Worked Example: Designing a Minibinder against a Tetratricopeptide Repeat Domain

The target is tetratricopeptide repeat domain 9B from Osteoglossocephalai, possibly one domain of the full protein. Tetratricopeptide repeats are helical motifs that commonly mediate contacts between proteins. Every structure and every change in binding described here was computed by a model; none was measured.

Target sequence: APESPFFPRLVVSPVPPPALPPSPLPAAGGDGGGGYRAGSAEMEMDSKIQKAIEFKAEGHRCYKEKKFREAIGKYHRALLQLKGVHVVDGTTGSEVNLLSQAAAKLTEEQRRAVESTEIECYDSLTACLLQSELVNYERVKEYCLKVLSHQRDHFKAMYRAGIAFYHLGDYECALRYLRDAKNREPTDTNVLRYIQLTEMKMSKSGQRERDSGKETQG

The site lies mostly on target helices. At its centre are His76, Arg77, Leu79 and Leu80, with Phe55 and Lys83 nearby. Lys48, Lys51, Lys74 and Arg139 add positive charge, Glu70 adds a negative one, and a loop around Ser132 and Glu133 forms one border.

The binder is a 69-residue, three-helix minibinder, and this starting design served as the first baseline.

Starting design: MPTEQEREFAALLRQMSTADLEEWDSELSGPGGGNPRDPDRYLDEDERVFLRQIRSVLRAKRRAAAAAQ

Co-folded model of the target and the binder:
Amino acid sequence: APESPFFPRLVVSPVPPPALPPSPLPAAGGDGGGGYRAGSAEMEMDSKIQKAIEFKAEGHRCYKEKKFREAIGKYHRALLQLKGVHVVDGTTGSEVNLLSQAAAKLTEEQRRAVESTEIECYDSLTACLLQSELVNYERVKEYCLKVLSHQRDHFKAMYRAGIAFYHLGDYECALRYLRDAKNREPTDTNVLRYIQLTEMKMSKSGQRERDSGKETQG
Amino acid sequence: MPTEQEREFAALLRQMSTADLEEWDSELSGPGGGNPRDPDRYLDEDERVFLRQIRSVLRAKRRAAAAAQ
Repeated sequence: APESPFFPRLVVSPVPPPALPPSPLPAAGGDGGGGYRAGSAEMEMDSKIQKAIEFKAEGHRCYKEKKFREAIGKYHRALLQLKGVHVVDGTTGSEVNLLSQAAAKLTEEQRRAVESTEIECYDSLTACLLQSELVNYERVKEYCLKVLSHQRDHFKAMYRAGIAFYHLGDYECALRYLRDAKNREPTDTNVLRYIQLTEMKMSKSGQRERDSGKETQG
Repeated sequence: MPTEQEREFAALLRQMSTADLEEWDSELSGPGGGNPRDPDRYLDEDERVFLRQIRSVLRAKRRAAAAAQ
């Protein structure tokens, strides 16, 4: 059995910020609602989405410089900007009367930009938290579940949720998420390793039950 | 003097639950993340302003909760 830590370099170096174009089309796609826009309300939504994308981009730059707390703050502000868009759209369940706007429909391009930006921010927040010397796996879990609520087959979120549940001691949930991740990437060595680790922990749990109960013929 | 964005953020922060705000406070200010060898680079000014906004909203929510008893 390898005595080296279970790929700590792979865990410590989670997915870096996306190498995608600096601005996935959302701002450029903001003109998609031009024909039947509600004028200033739609322009206000476009502005909020663009600001969120800018905060996210600032977060990515901070992350690359290893300024993880600054990156977290930028991603938080990106999400806060998007909360303002949801309030204006009227699709959130939140009680928000401060913007006092009628429920305005987002264009399909705006909706995709909002969802894409949210997913990327939660994913990036997870990556930031995993860089900590003392990882808060409860928060990692919560952010991963937010990503999965938007995109249930998101590989990194499934994998990282499994890791979080493993470190929180919920091995049944850990296996469930890790097996879902394996279904997406059957040869990913990190996923396979964590499945093995989780099964070992569950076997030790079963062994303790046998040791404390009636001993069987061996 | 607060900027328009700062006023907008304060309004949006008030819509967040106390629990969510406490999580964001912890992520920005607590142990983990950042460079422990360089405490002077813990947070830049923009992030300190944002953290102060979160804490200001938290204080107001806690005062309102205490007054409701």

In its modelled complex, helix 1 lay against Leu80 and its neighbours, helix 2 reached His76 and Tyr143, and helix 3 faced Lys74 and Arg77.

1. The first candidate carried p.Leu12Asp, in helix 1. Leu12 had rested against target Leu80, Lys83 and Gly84. Grafting this mutation onto the baseline was predicted to loosen its grip on the target, so the baseline stood. Asp12 kept only the contact with Leu80, where a charged side chain is probably a poor partner for a nonpolar one.

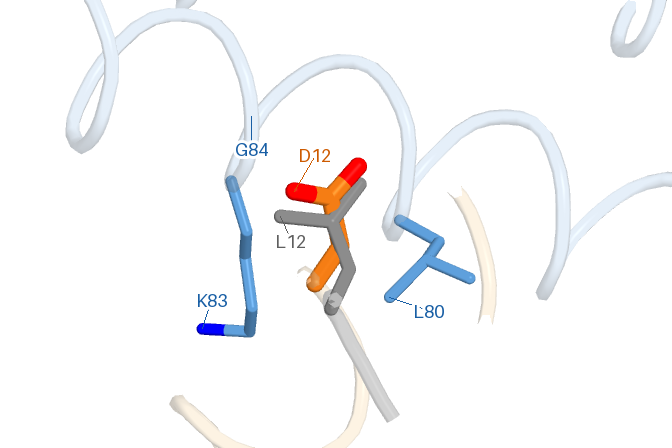
p.Leu12Asp, with the old side chain in gray, the new one in orange, and target Leu80, Lys83 and Gly84 in blue. Throughout, dashed lines are the polar contacts of just the one model drawn; the discussion ignores those that don't recur across predictions.

2. The second candidate tested p.Trp24Glu in helix 2. Trp24 had covered target His76 and Leu80 with its broad aromatic face. By the model's account, the mutation appeared to compromise binding severely, and the baseline was kept. No trustworthy pose emerged, so new contacts cannot be described. Glutamate, charged and without an aromatic ring, was probably unable to replace that surface.

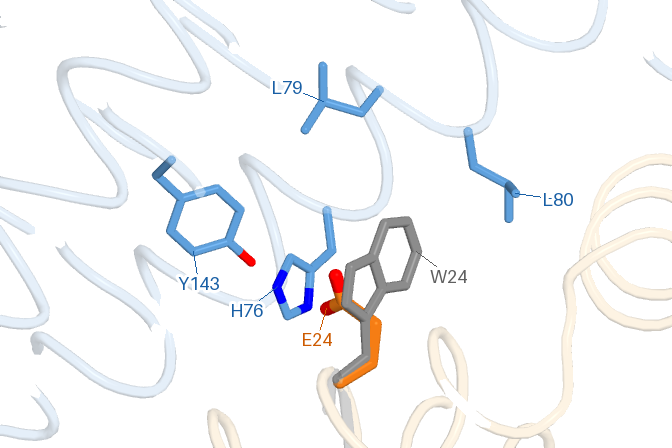
p.Trp24Glu laid onto the earlier design's pose, near target His76, Leu79, Leu80 and Tyr143.

3. Candidate three combined p.Phe9Tyr/p.Arg41Met/p.Tyr42Phe. Phe9, in helix 1, had touched target Phe55, Arg77, Leu80 and Gln81; loop residue Tyr42 had leaned on Arg69, while Arg41 had no steady contact. The upshot for this variant was that it was predicted to bind the target worse, and it was set aside. Tyr9 lost Gln81, and Phe42 held Arg69 only weakly. Small gains elsewhere, including Gln15 against target Val87, evidently did not compensate, and the three effects cannot be separated.

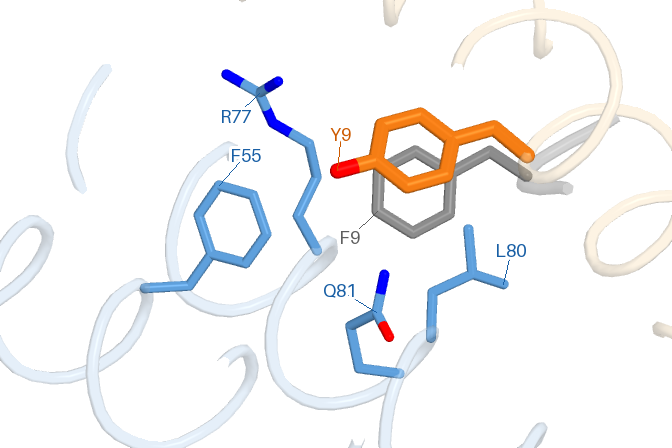
p.Phe9Tyr beside target Phe55, Arg77, Leu80 and Gln81.

4. The fourth candidate joined p.Leu13Pro/p.Trp24His/p.Tyr42Trp. Leu13, in helix 1, had met target Leu80; Trp24 had covered His76 and Leu80; Tyr42 had touched Arg69. For this variant, the predicted binding affinity declined sharply, and the baseline did not change. The model gave no reliable placement for the new side chains. Proline tends to disrupt helices, which may have contributed, but the blame cannot be assigned to one mutation.

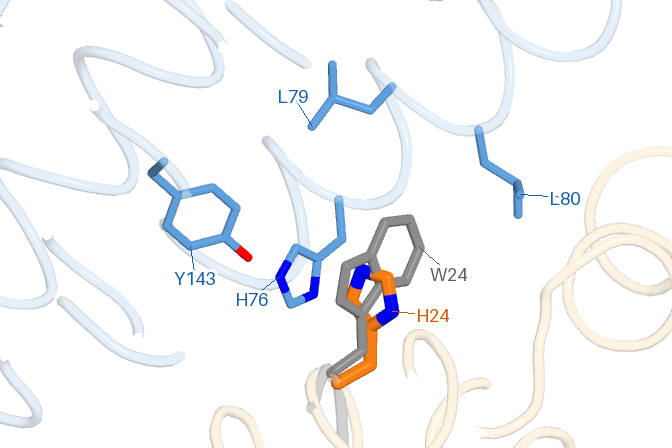
p.Trp24His laid onto the earlier design's pose, near target His76, Leu79, Leu80 and Tyr143.

5. Next came p.Gly32Glu, in the loop after helix 2. Gly32 had made only marginal contact with target Arg69, Ser132 and Leu134. The binder with this mutation was, by prediction, a comparable hit to the baseline, which was retained. Glu32 found no steady partner on the target, which fits the absence of any clear change.

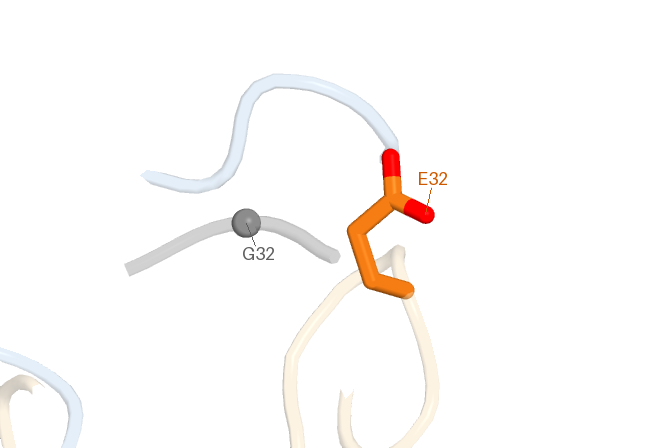
p.Gly32Glu, with the old binder laid onto the new pose and no target residue close enough to be drawn.

6. Candidate six returned to helix 1 with p.Phe9Asp, replacing the aromatic residue that had touched target Phe55, Arg77, Leu80 and Gln81. If tested, it would be expected to come out level with the baseline, so Phe9 stayed. Asp9 touched Leu80 and formed a hydrogen bond to Gln81. That polar contact may have offset the lost aromatic surface.

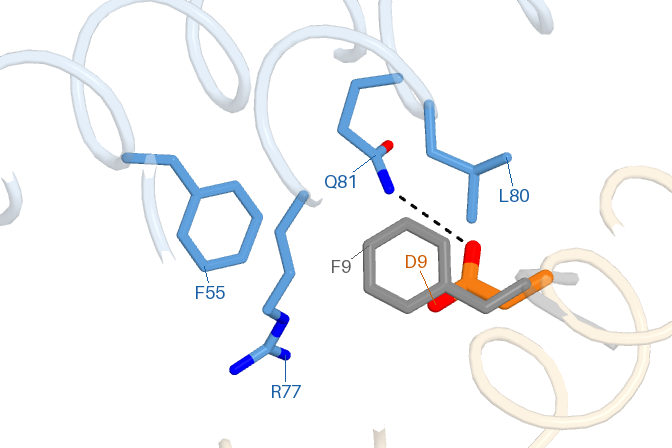
p.Phe9Asp beside target Phe55, Arg77, Leu80 and Gln81.

7. The seventh candidate made p.Phe9Glu at the same position, with the same Phe9 contacts at stake. Grafting it onto the baseline was predicted to improve its grip on the target, and this design became the new baseline. Glu9 formed a salt bridge with target Arg77 and still touched Leu80. Elsewhere, binder Glu8 gained a salt bridge with Lys51, and Trp24 reached Leu79. The likely benefit is a negative charge long enough to pair with Arg77, which the shorter Asp9 had not done.

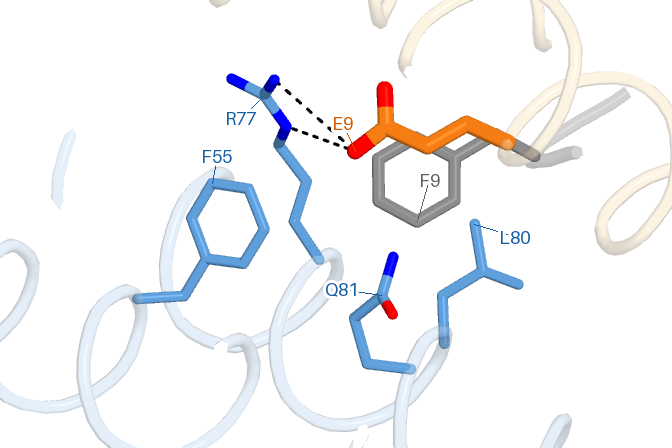
p.Phe9Glu beside target Phe55, Arg77, Leu80 and Gln81.

8. On the new baseline, candidate eight combined p.Ser17Tyr/p.Trp24Val/p.Phe50Tyr. Ser17, in a loop, had no steady contact; Trp24 covered target His76, Leu79 and Leu80; Phe50, in helix 3, met His76, Arg77 and Leu80. The model's output suggested that the set badly compromised binding, and the baseline held. With no dependable pose, its contacts are unknown. Valine offers much less surface than tryptophan, a plausible but unisolated cause.

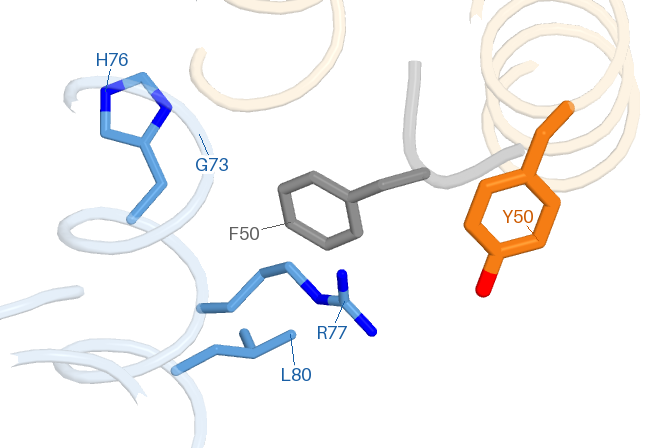
p.Phe50Tyr laid onto the earlier design's pose, near target Gly73, His76, Arg77 and Leu80.

9. Candidate nine carried p.Glu9Tyr/p.Leu43Ala/p.Glu47Lys. Glu9 had paired with target Arg77; Leu43, in a loop, had touched Arg69 and Glu70; Glu47, in helix 3, had formed salt bridges with Lys74 and Arg77. In short, this variant was predicted to bind the target far worse, and it was dropped. Its pose was too uncertain to interpret. One probable problem was Lys47, which replaced a negative charge with a positive one opposite two basic target residues.

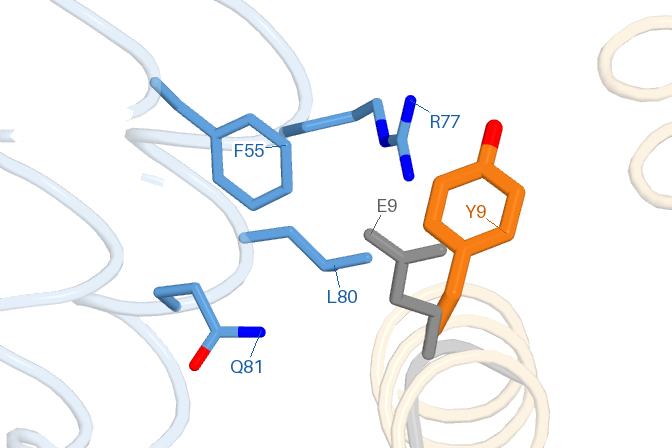
p.Glu9Tyr laid onto the earlier design's pose, near target Phe55, Arg77, Leu80 and Gln81.

10. The tenth candidate placed p.Trp24Leu/p.Leu28Trp/p.Ser29Asp in helix 2. Trp24 had covered target His76, Leu79 and Leu80; Leu28 had touched Gly73 and made a backbone hydrogen bond to Arg69; Ser29 had only grazed Arg69. The computed affinity of this variant fell steeply, leaving the baseline in place. Trp28 gained a side-chain hydrogen bond to the backbone of Arg69 and touched Ile72, but Leu24 kept only His76. The smaller residue at 24 may have cost more than Trp28 returned.

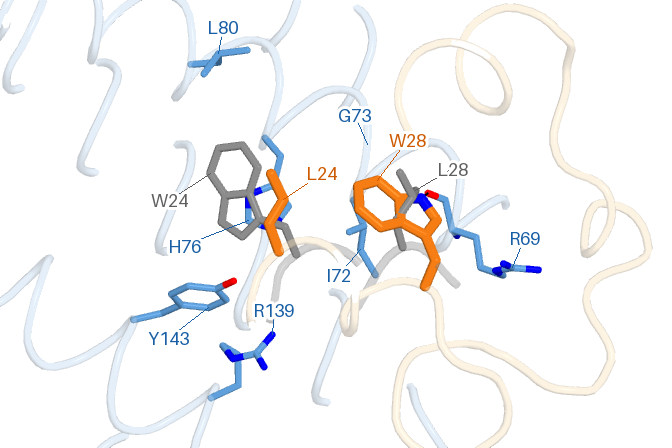
p.Trp24Leu/p.Leu28Trp among target Arg69, Ile72, Gly73, His76, Leu80, Arg139 and Tyr143.

11. Candidate eleven combined p.Leu12Asn/p.Glu27Val/p.Asp40Val. Leu12 had met target Leu80. Glu27, in helix 2, had hydrogen-bonded to His76 and Tyr143 and formed a salt bridge with Arg139, while loop residue Asp40 had made a backbone hydrogen bond to Arg69. This binder was predicted to be a much weaker hit than the baseline, which remained. Asn12 still touched Leu80, but Val27 only lay against His76 and Arg139, and Val40 hardly met Arg69. Valine can neither carry charge nor hydrogen-bond through its side chain, a likely handicap at position 27.

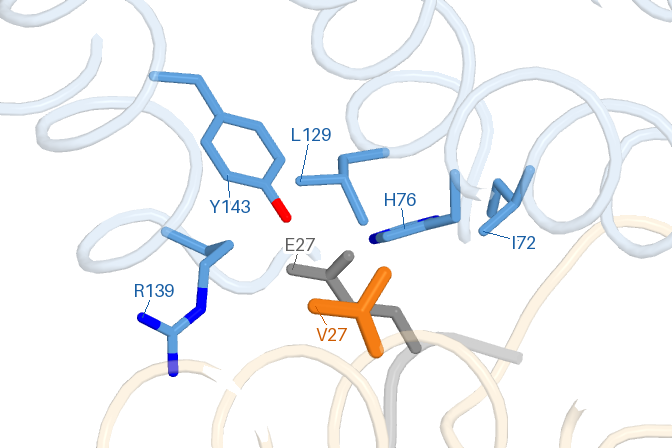
p.Glu27Val among target Ile72, His76, Leu129, Arg139 and Tyr143.

12. The twelfth candidate was p.Trp24Tyr/p.Glu27Gln/p.Leu43Ile. The old residues had covered His76, Leu79 and Leu80 (Trp24), bonded to His76, Tyr143 and Arg139 (Glu27), and touched Arg69 and Glu70 (Leu43), all on the target. If tested, it would be expected to come out behind the baseline, and it was not adopted. Tyr24 kept only His76; Gln27 kept its hydrogen bonds but, being uncharged, lost the salt bridge; Ile43 kept both contacts. The whole pose also shifted, so the cause remains shared.

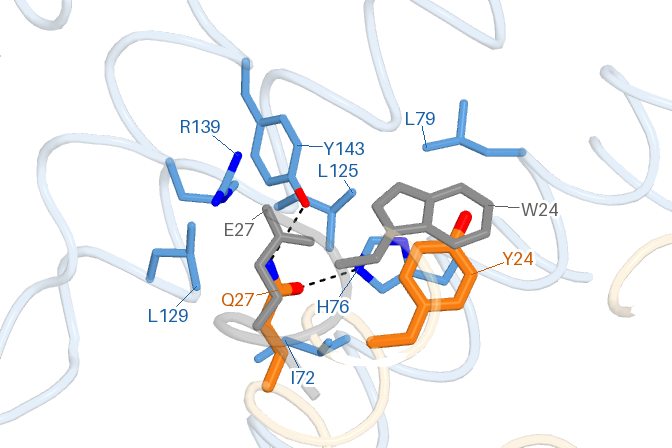
p.Trp24Tyr/p.Glu27Gln among target residues including His76, Leu79, Leu129, Arg139 and Tyr143.

13. Candidate thirteen enlarged a helix 1 side chain with p.Leu12Trp, where Leu12 had met target Leu80. Grafting it onto the baseline was predicted to loosen the grip on the target, so Leu12 was retained. Trp12 touched Lys83, Gly84 and Val87 instead of Leu80, and binder Glu8 lost its salt bridge with Lys51. The bulkier ring was probably too large to keep the original fit.

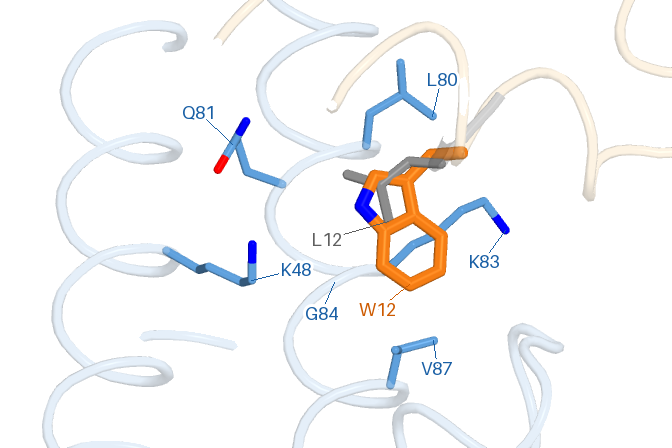
p.Leu12Trp among target Lys48, Leu80, Gln81, Lys83, Gly84 and Val87.

14. Candidate fourteen changed a loop residue with p.Leu43Tyr; Leu43 had touched target Arg69 and Glu70. The mutation appeared, in the model, to compromise binding, and the baseline was unchanged. Tyr43 kept both contacts and neighbouring Tyr42 regained Arg69, but Leu28 lost Gly73 and Phe50 lost His76. Those distant losses may matter, though the contacts do not fully explain the result.

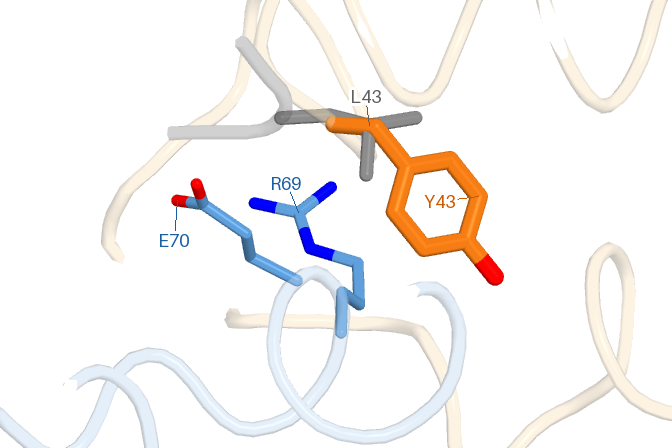
p.Leu43Tyr beside target Arg69 and Glu70.

15. The fifteenth candidate combined p.Glu9Leu/p.Ser17Asp/p.Ser29Asp. Glu9 had formed the salt bridge with target Arg77, Ser17 had no steady contact, and Ser29 had only grazed Arg69. What the model showed for this variant was far worse predicted binding, and the baseline was kept. Leu9 still touched Arg77 and Leu80, Asp17 found nothing, and Asp29 made a backbone hydrogen bond to Arg69. Uncharged leucine could not preserve the salt bridge, a likely part of the loss.

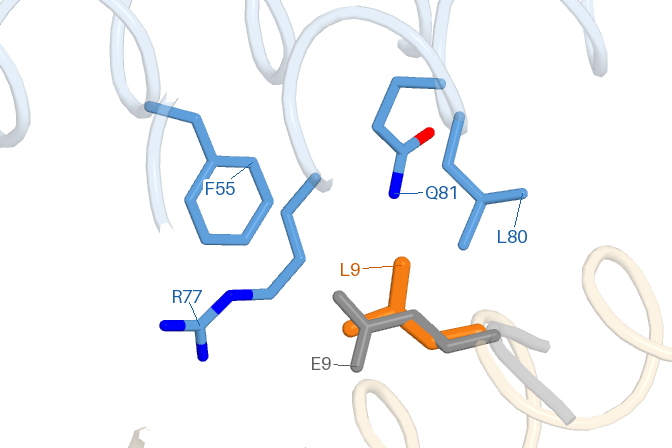
p.Glu9Leu beside target Phe55, Arg77, Leu80 and Gln81.

16. Candidate sixteen carried p.Leu13Met/p.Trp24Leu/p.Glu27Arg. Leu13 had met target Leu80, Trp24 had covered His76, Leu79 and Leu80, and Glu27 had bonded to His76, Tyr143 and Arg139. For this variant, the modelled binding affinity dropped heavily, so it was not carried forward. Met13 kept Leu80 and Leu24 kept only His76, while Arg27 touched Leu129 and hydrogen-bonded to Ser132. Reversing the charge at 27 removed the attraction to Arg139, one probable contributor among three mutations.

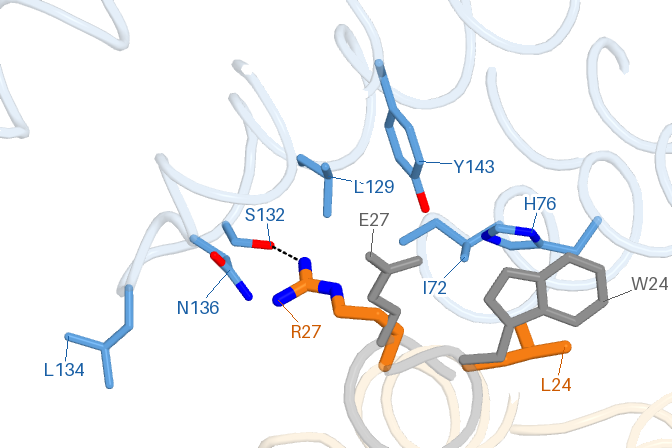
p.Trp24Leu/p.Glu27Arg among target residues including His76, Leu129, Ser132 and Tyr143.

17. The seventeenth candidate repeated p.Leu12Asp, now in the Glu9 background, where Leu12 met target Leu80. The binder was predicted to be a weaker hit than the baseline, which stayed as it was. Asp12 formed a salt bridge with Lys48 and still touched Leu80, and Trp24 gained a hydrogen bond to His76, but Phe50 lost its contact with His76. The new charge pair evidently did not repay the loss of a nonpolar side chain beside Leu80.

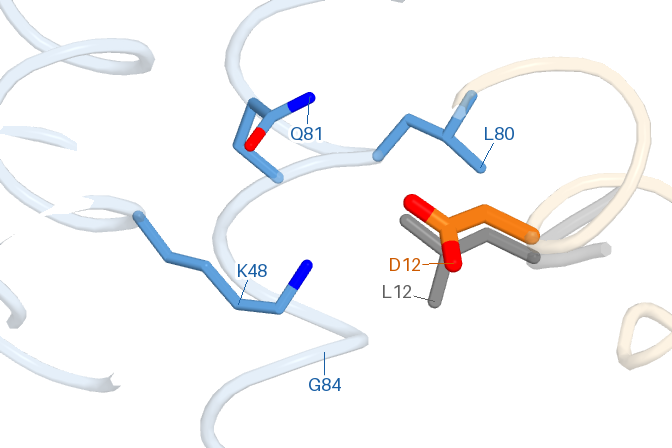
p.Leu12Asp in the later background, near target Lys48, Leu80, Gln81 and Gly84.

18. The eighteenth candidate joined p.Glu27Asn/p.Pro31Asn/p.Gly32Phe. Glu27 had bonded to target His76, Tyr143 and Arg139; Pro31 and Gly32, in the following loop, had no steady contacts. If tested, it would be expected to come out ahead of the baseline, and it replaced it. Asn27 hydrogen-bonded to His76, Arg139 and Tyr143. Asn31 made backbone hydrogen bonds to Ser132 and Glu133, and Phe32 touched Phe68, Arg69, Ile72, Gln131 and Ser132. The added loop contacts probably helped, but no variant separated the three mutations.

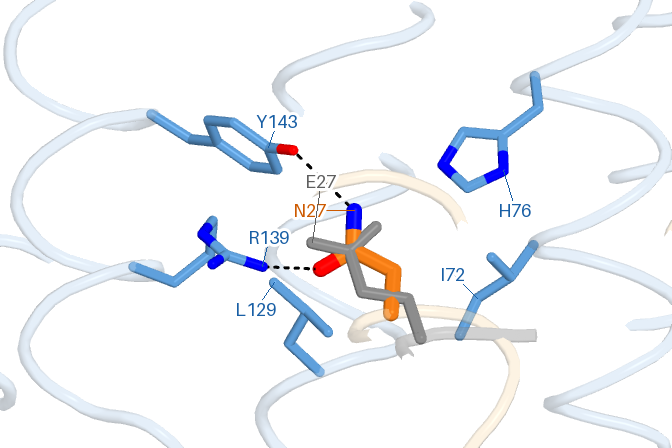
p.Glu27Asn among target Ile72, His76, Leu129, Arg139 and Tyr143.

The eighteenth candidate was the best design overall. It carried p.Phe9Glu/p.Glu27Asn/p.Pro31Asn/p.Gly32Phe and was predicted to bind far better than the starting design.

Final design: MPTEQEREEAALLRQMSTADLEEWDSNLSGNFGGNPRDPDRYLDEDERVFLRQIRSVLRAKRRAAAAAQ

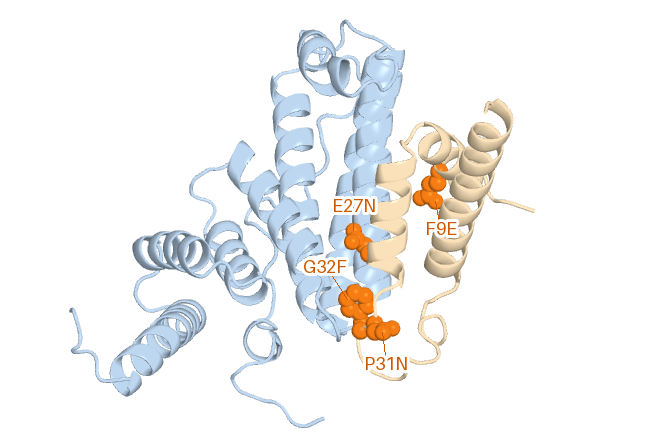
The whole final complex, with the target in pale blue, the binder in pale orange, and side chains that differ from the start as orange spheres.

What this target wants from a binder

The predictions favored a nonpolar centre ringed by well-placed polar and charged groups. At position 12, leucine suited target Leu80: aspartate lost ground in both backgrounds, tryptophan was too large to keep that contact, and asparagine appeared only in a failing combination. At position 24, tryptophan was favored over His76, Leu79 and Leu80. Glutamate alone was strongly disfavored there, and every smaller replacement fell behind, though always in company.

At position 9, the predictions favored glutamate, whose charge paired with target Arg77. Aspartate merely matched phenylalanine, while tyrosine and leucine appeared only in weaker combinations. Glu47 likewise faced Lys74 and Arg77, so a negative charge seems sensible there, although its reversal was never tested alone.

Position 27 called for a side chain able to hydrogen-bond with His76 and Tyr143. Asparagine belonged to the best design, whereas valine, glutamine and arginine sat in weaker ones, all with other mutations. In the loop, Asn31 and Phe32 came with new contacts around Ser132, but their separate worth is unknown; glutamate at 32 brought no gain. Leucine at 43 was favored over tyrosine.

The predictions therefore advise against placing charge beside Leu80 at position 12, shrinking Trp24, or putting positive charge opposite the target's basic residues. They also caution that a new contact, even a salt bridge, does not guarantee a better design.